Side-chain edits in a minibinder against a Bradyrhizobium PC4 family protein

The target, a transcriptional coactivator p15/PC4 family protein from Bradyrhizobium: MTETARFNSRRSRQQRYREDALAGRLDVASDPAFATSPGDPLAEPRVVFQMWRGRQRTECIRLTISRLNGKAIGDLRIFFVTPTGHMQASKKGVAFSIEKLPDIRKALEKAEVIAIELDLIEAAP

The starting binder, 74 residues long: EEEEKKKKFSFNFNFDFGDGFSGPQIAVAILINLFLASDSPMSERQLRRFLRAFARENGMSDSFVDEMVDEAFQ

The two are predicted to dock like this:
């Protein structure tokens, strides 16, 4: 029910706006916040990675790169399939500047080593 | 019981990092998000232990990690 949306009133207008843009519910071409230059590889948001949760393909983790206020923004977020078959962005996600991506990658590599040391995952072949 | 705990992660967990945050700090939020979204067998206690170990190796305080995990689980 939409009444639980009141519980999320702390969500900023910018966060809601970004979520709508990632779901394709906004005309980003006409919004100055999403303006891009001709030939910009991010003229449209790009889905870089997607991993479905479970075999039913009703939720997925999606990594998207988009242009927001001139900056390239990465967004790792849960998307879900509506009853009508459309994908919608959820409120569960992390947005970050793509400039940080090399450092994030290195940090995640360290996290994998630690996870193996703690016996939380098996080492990759 | 465990099913209800997994459904409890439906609360609002949304981070929007500005330029003042390091790659490792952003990685903590990413790891929490992936844990909540996956069918991982890892418990909240295991996640917190893991993230604290990660924080120490990357110069982050336990308090930063604890605040992020608390936000995720309330």

At the site, binder residues 13 to 17 pair with the backbone of the target strand containing Gly93 and Ala95. The binder's second helix covers a hydrophobic target surface that includes Leu76, Val94, Phe96 and Leu108, and its third helix lies along target Ala107, Ala111 and Ile114. All structures and outcomes here are computed, not measured, with each effect coming from a comparison of predicted interfaces. Each round edits the working design, the best one so far.

Q: With binder asparagine 33 changed to phenylalanine, is predicted binding tightened or loosened?

A: Greatly tightened, by the look of the model. Asn33, in the second helix, hydrogen-bonds to the backbone of target Lys92 and rests on Gly93 and Val94. Phe33 gives up that bond, keeps the other two contacts and reaches target Ile61, Leu76, Arg77 and Ile78. The ring probably fills a hydrophobic patch that a small amide covers poorly. The edit is kept.

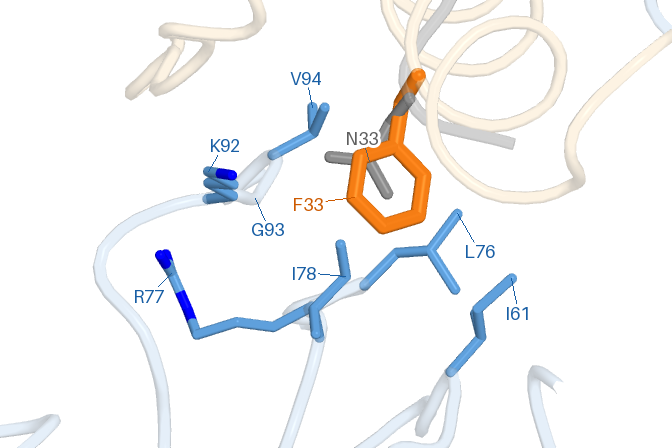
Binder asparagine 33 (gray) to phenylalanine (orange), with target residues including Ile61, Leu76, Ile78 and Val94 in blue. Only one of the repeated predictions is pictured each time, with dashes for its possible hydrogen bonds; some don't hold up in repeat predictions, and the text doesn't count them.

Q: What does binder aspartate 39 to glutamate do to predicted affinity?

A: It leaves it about unchanged. Asp39, in a loop, has no steady partner in the working design, while the longer Glu39 forms a salt bridge with target Arg53. Competition from water may limit that bridge's value. Asp39 stays.

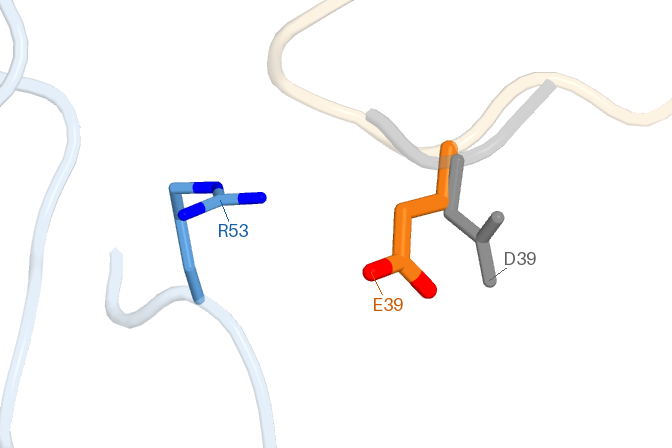
Binder aspartate 39 to glutamate, with target Arg53.

Q: Do binder alanine 29 to glycine, phenylalanine 50 to leucine and valine 69 to leucine together hurt or help predicted binding?

A: They help. In the third helix, Phe50 touches target Ala111, Ile114, Ala115, Leu118 and Leu120. Leu50 keeps only Ile114 and Ala115, while binder Gln46 picks up target Leu120. Gly29 nearly loses alanine's contact with target Val94, binder Ile30 shifts from target Leu76 to Phe96, and position 69 stays without a partner. Smaller side chains may let the helices settle better, but no single edit can be credited. All three are carried forward.

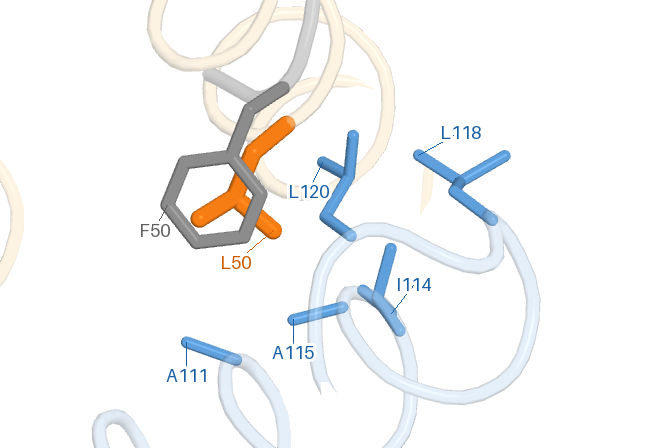
Binder phenylalanine 50 to leucine, with target Ala111, Ile114, Ala115, Leu118 and Leu120.

Q: What do binder phenylalanine 9 to methionine, aspartate 39 to glutamate and methionine 68 to leucine do to the modelled interaction?

A: Nothing notable; it holds. Either side chain at position 9 only grazes target Lys92, Glu39 finds no steady partner this time, and Leu68 loses methionine's contact with target Phe7. None is kept.

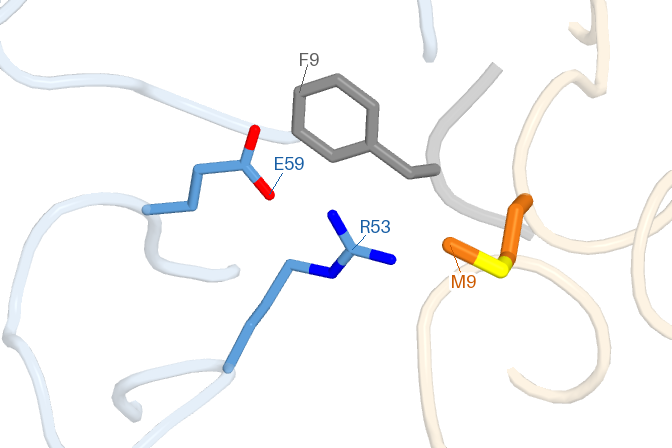
Binder phenylalanine 9 to methionine, with target Arg53 and Glu59.

Q: Does the binder lose or gain predicted affinity with glutamate 71 to serine?

A: Neither. Ser71, in the fourth helix, touches target Phe7 where Glu71 has no lasting contact, but so small a side chain probably buries little surface. Glu71 stays.

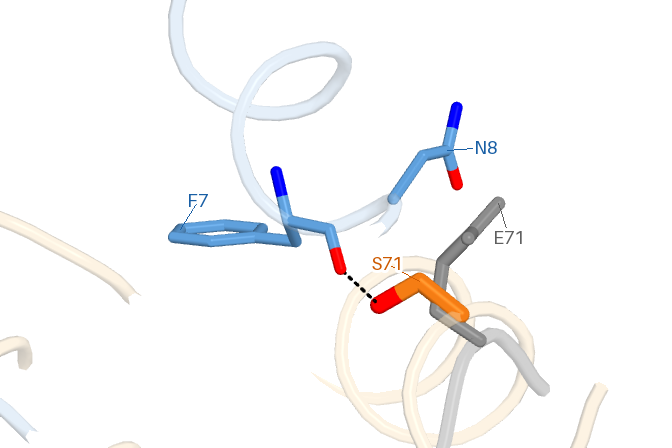
Binder glutamate 71 to serine, with target Phe7 and Asn8.

Q: Is predicted binding preserved, improved or reduced following binder phenylalanine 9 to histidine, aspartate 16 to serine and glutamate 57 to lysine?

A: Preserved. On the binder strand, Ser16 loses aspartate's hydrogen bond to target Ser12 and salt bridge to Arg18. Lys57 turns a like-charge pairing with target Glu117 into a salt bridge, and His9 remains peripheral. The loss and gain may cancel, or each may matter little. The edits are dropped.

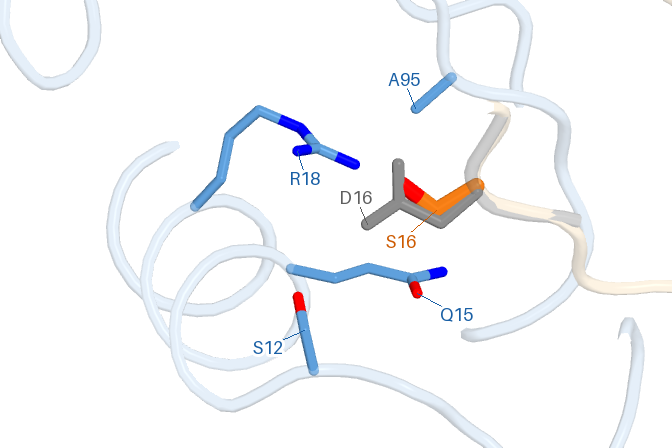
Binder aspartate 16 to serine, with target Ser12, Gln15 and Arg18.

Q: With binder isoleucine 26 to tryptophan, leucine 31 to alanine and glutamate 57 to leucine, is binding expected to tighten or loosen?

A: To loosen greatly. In the working design, Ile26 sits against target Phe96, Lys100 and Ile104, Leu31 against target Leu108, and Glu57 against target Ile114. The variant cannot be placed reliably, so its contacts are unknown. Tryptophan may crowd the site while alanine leaves a gap, but that is inference. The edits are discarded.

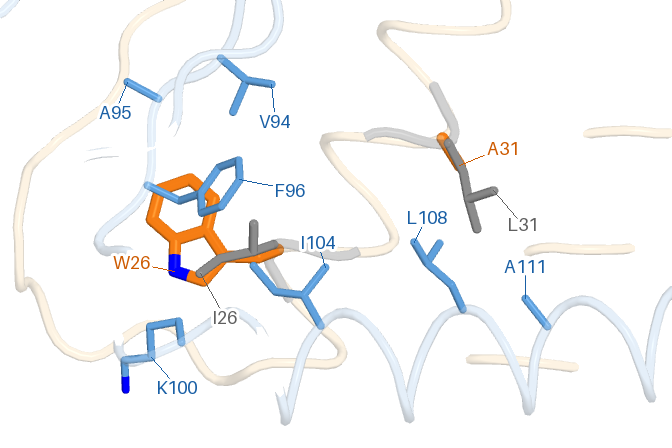
Binder isoleucine 26 to tryptophan and leucine 31 to alanine, with target Phe96, Lys100, Ile104 and Leu108.

Q: What do binder asparagine 14 to leucine, leucine 34 to phenylalanine and glutamate 67 to histidine do to computed affinity?

A: They leave it much the same. Leu14 cannot make asparagine's hydrogen bonds to target Gln15 and the Lys91 backbone. Phe34 adds target Ile61 to its Leu76 contact and His67 settles on target Phe7, perhaps compensating. The working design stands.

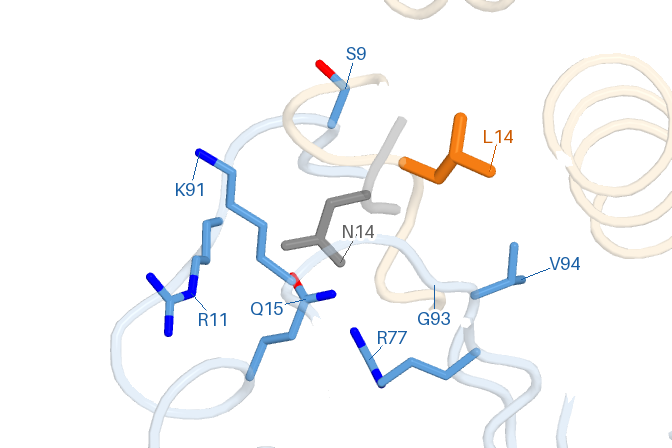
Binder asparagine 14 to leucine, with target Ser9, Gln15, Lys91 and Gly93.

Q: Does binder methionine 68 to leucine, on its own, hurt or help predicted binding?

A: Neither. Here both side chains lean on target Phe7 from the fourth helix. An earlier round loses this contact without evident cost, so it probably contributes little. Met68 stays.

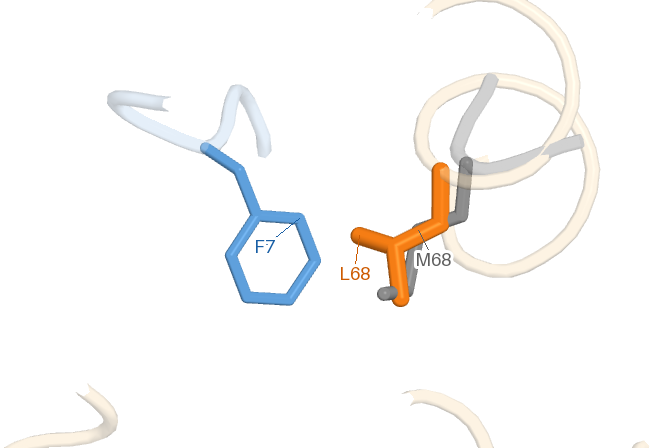
Binder methionine 68 to leucine, with target Phe7.

Q: What do binder phenylalanine 11 to leucine, phenylalanine 33 to isoleucine and phenylalanine 54 to asparagine do to the predicted interaction?

A: They loosen it sharply. Leu11 loses the loop's hold on target Lys92. Ile33 gains target Lys92 but no longer reaches Arg77 or Ile78. Asn54 loses target Ala107 and sets a polar group against Ala111 and Ile114. Removing three rings plausibly thins the hydrophobic packing, though their shares cannot be separated. All three phenylalanines stay.

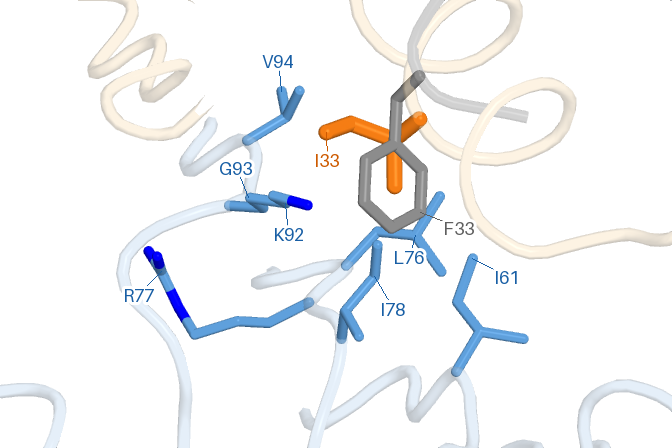
Binder phenylalanine 33 to isoleucine, with target Ile61, Leu76, Arg77 and Ile78.

Q: Does the binder lose or gain modelled affinity with asparagine 14 to glycine, phenylalanine 15 to tryptophan and leucine 36 to isoleucine?

A: Neither. Gly14 loses the hydrogen bonds to target Gln15 and Lys91, but Trp15 keeps the contact with target Phe7 and the backbone bonds to Gly93 and Ala95. Position 36 only brushes target Arg53 either way. Strand pairing uses backbone atoms, which may explain the tolerance. Nothing is carried forward.

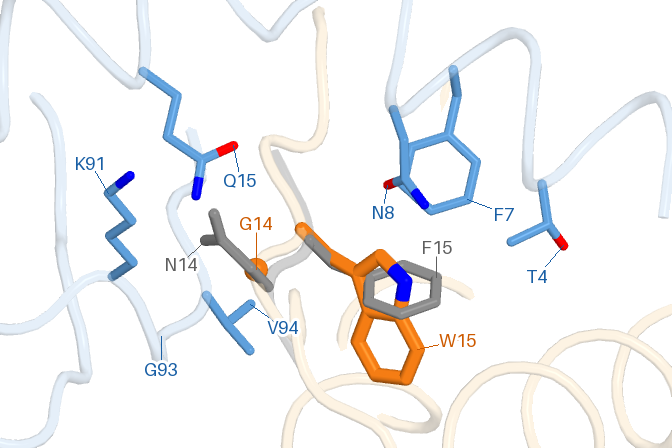
Binder phenylalanine 15 to tryptophan and asparagine 14 to glycine, with target Phe7, Gln15, Lys91 and Gly93.

Q: Is predicted binding preserved, improved or reduced following binder phenylalanine 9 to leucine, asparagine 12 to aspartate and isoleucine 26 to phenylalanine?

A: Greatly reduced. Positions 9 and 12 hardly engage the target before or after. Phe26 meets the same target residues as isoleucine, Phe96, Lys100 and Ile104, yet binder Phe17 loses its backbone bond to target Ala95. The ring may be wedging the strands apart. That would fit the tryptophan round, although neither round isolates position 26. The edits are dropped.

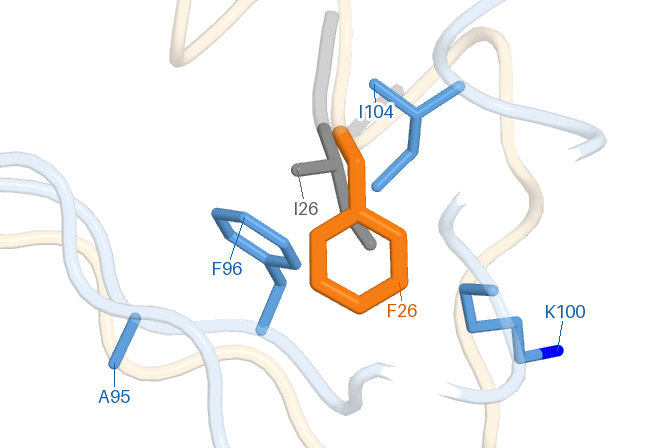
Binder isoleucine 26 to phenylalanine, with target Ala95, Phe96, Lys100 and Ile104.

Q: With binder phenylalanine 9 to methionine, leucine 34 to glutamate and glutamate 71 to glutamine, is modelled binding tightened or loosened?

A: Seemingly neither. Glu34 gives up leucine's contact with target Leu76, while Met9 gains a backbone hydrogen bond to target Lys92 and Gln71 reaches target Phe7. Binder Phe33 also covers Leu76, which may make Leu34 dispensable. None is adopted.

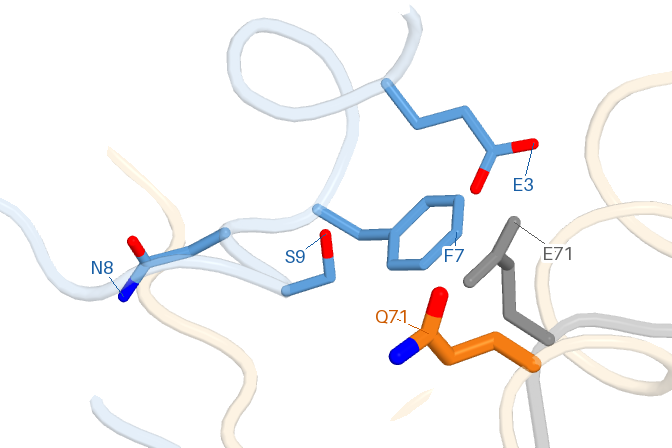
Binder glutamate 71 to glutamine, with target Glu3, Phe7, Asn8 and Ser9.

Q: What does binder lysine 7 to arginine do to predicted affinity?

A: It leaves it essentially unchanged. This first-helix position keeps its positive charge, and neither side chain has a steady target partner. Lys7 stays.

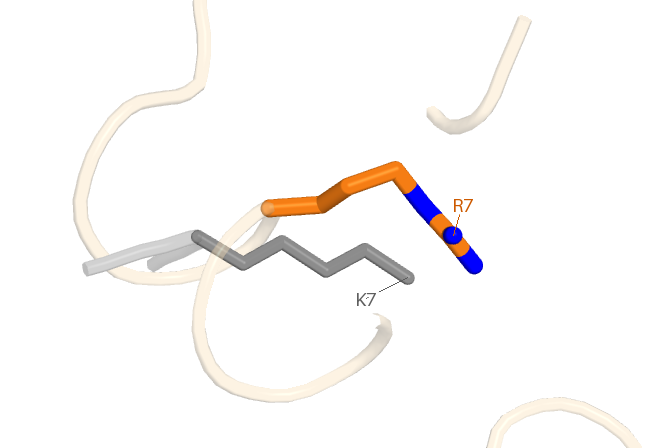
Binder lysine 7 to arginine, with no target residue near enough to draw.

Q: Does binder phenylalanine 9 to methionine, on its own, hurt or help predicted binding?

A: Neither. Both side chains merely skim target Lys92. Elsewhere, binder Asn58 loses its hydrogen bond to target Lys110 at no apparent cost. Phe9 stays.

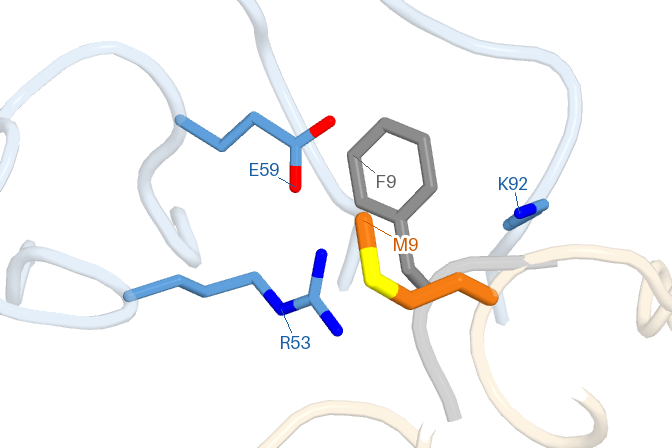
Binder phenylalanine 9 to methionine, with target Arg53, Glu59 and Lys92.

Q: What does binder aspartate 39 to glutamate do to the modelled interaction in the present working design?

A: Nothing notable; it holds. Asp39 has no steady contact, and Glu39 only grazes target Arg53. Their salt bridge appears in just one of the rounds with this edit, suggesting a loose pairing. Asp39 stays.

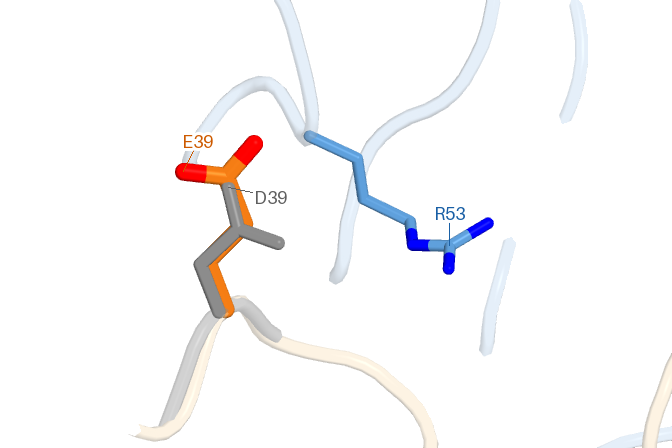
Binder aspartate 39 to glutamate, beside target Arg53.

The best design overall carries asparagine 33 to phenylalanine, alanine 29 to glycine, phenylalanine 50 to leucine and valine 69 to leucine, and is predicted to bind far better than the start.

Its sequence: EEEEKKKKFSFNFNFDFGDGFSGPQIAVGILIFLFLASDSPMSERQLRRLLRAFARENGMSDSFVDEMLDEAFQ

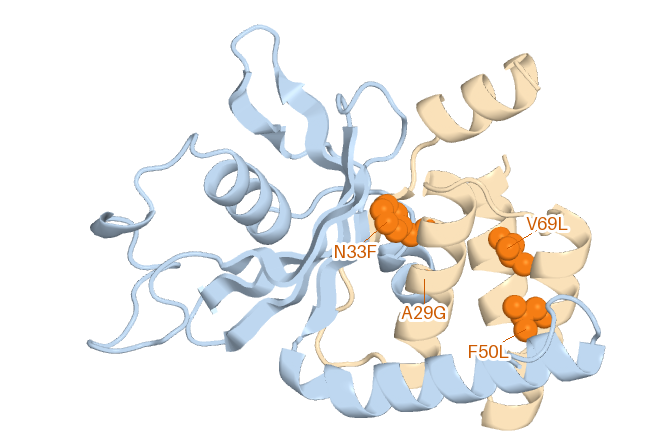
The final complex, with the target pale blue, the binder pale orange and the side chains that differ from the start as orange spheres.

The predictions favor a binder that pairs its strand with target Gly93 and Ala95 and lays well-fitted hydrophobic side chains alongside. The clearest preference is for phenylalanine at binder position 33, spanning target Ile61, Leu76, Ile78 and Val94. Grouped edits suggest, less firmly, keeping Ile26 against target Phe96 and Ile104, Leu31 against target Leu108, Phe11 against target Lys92 and Phe54 against target Ala107, Ala111 and Ile114. Gly29, Leu50 and Leu69 are favored as a set.

The predictions disfavor combinations that put a bulky ring at binder position 26 or strip the rings from positions 11, 33 and 54. The edits tried at binder positions 7, 9, 39, 68 and 71 bring no predicted gain on their own, even when one adds a salt bridge.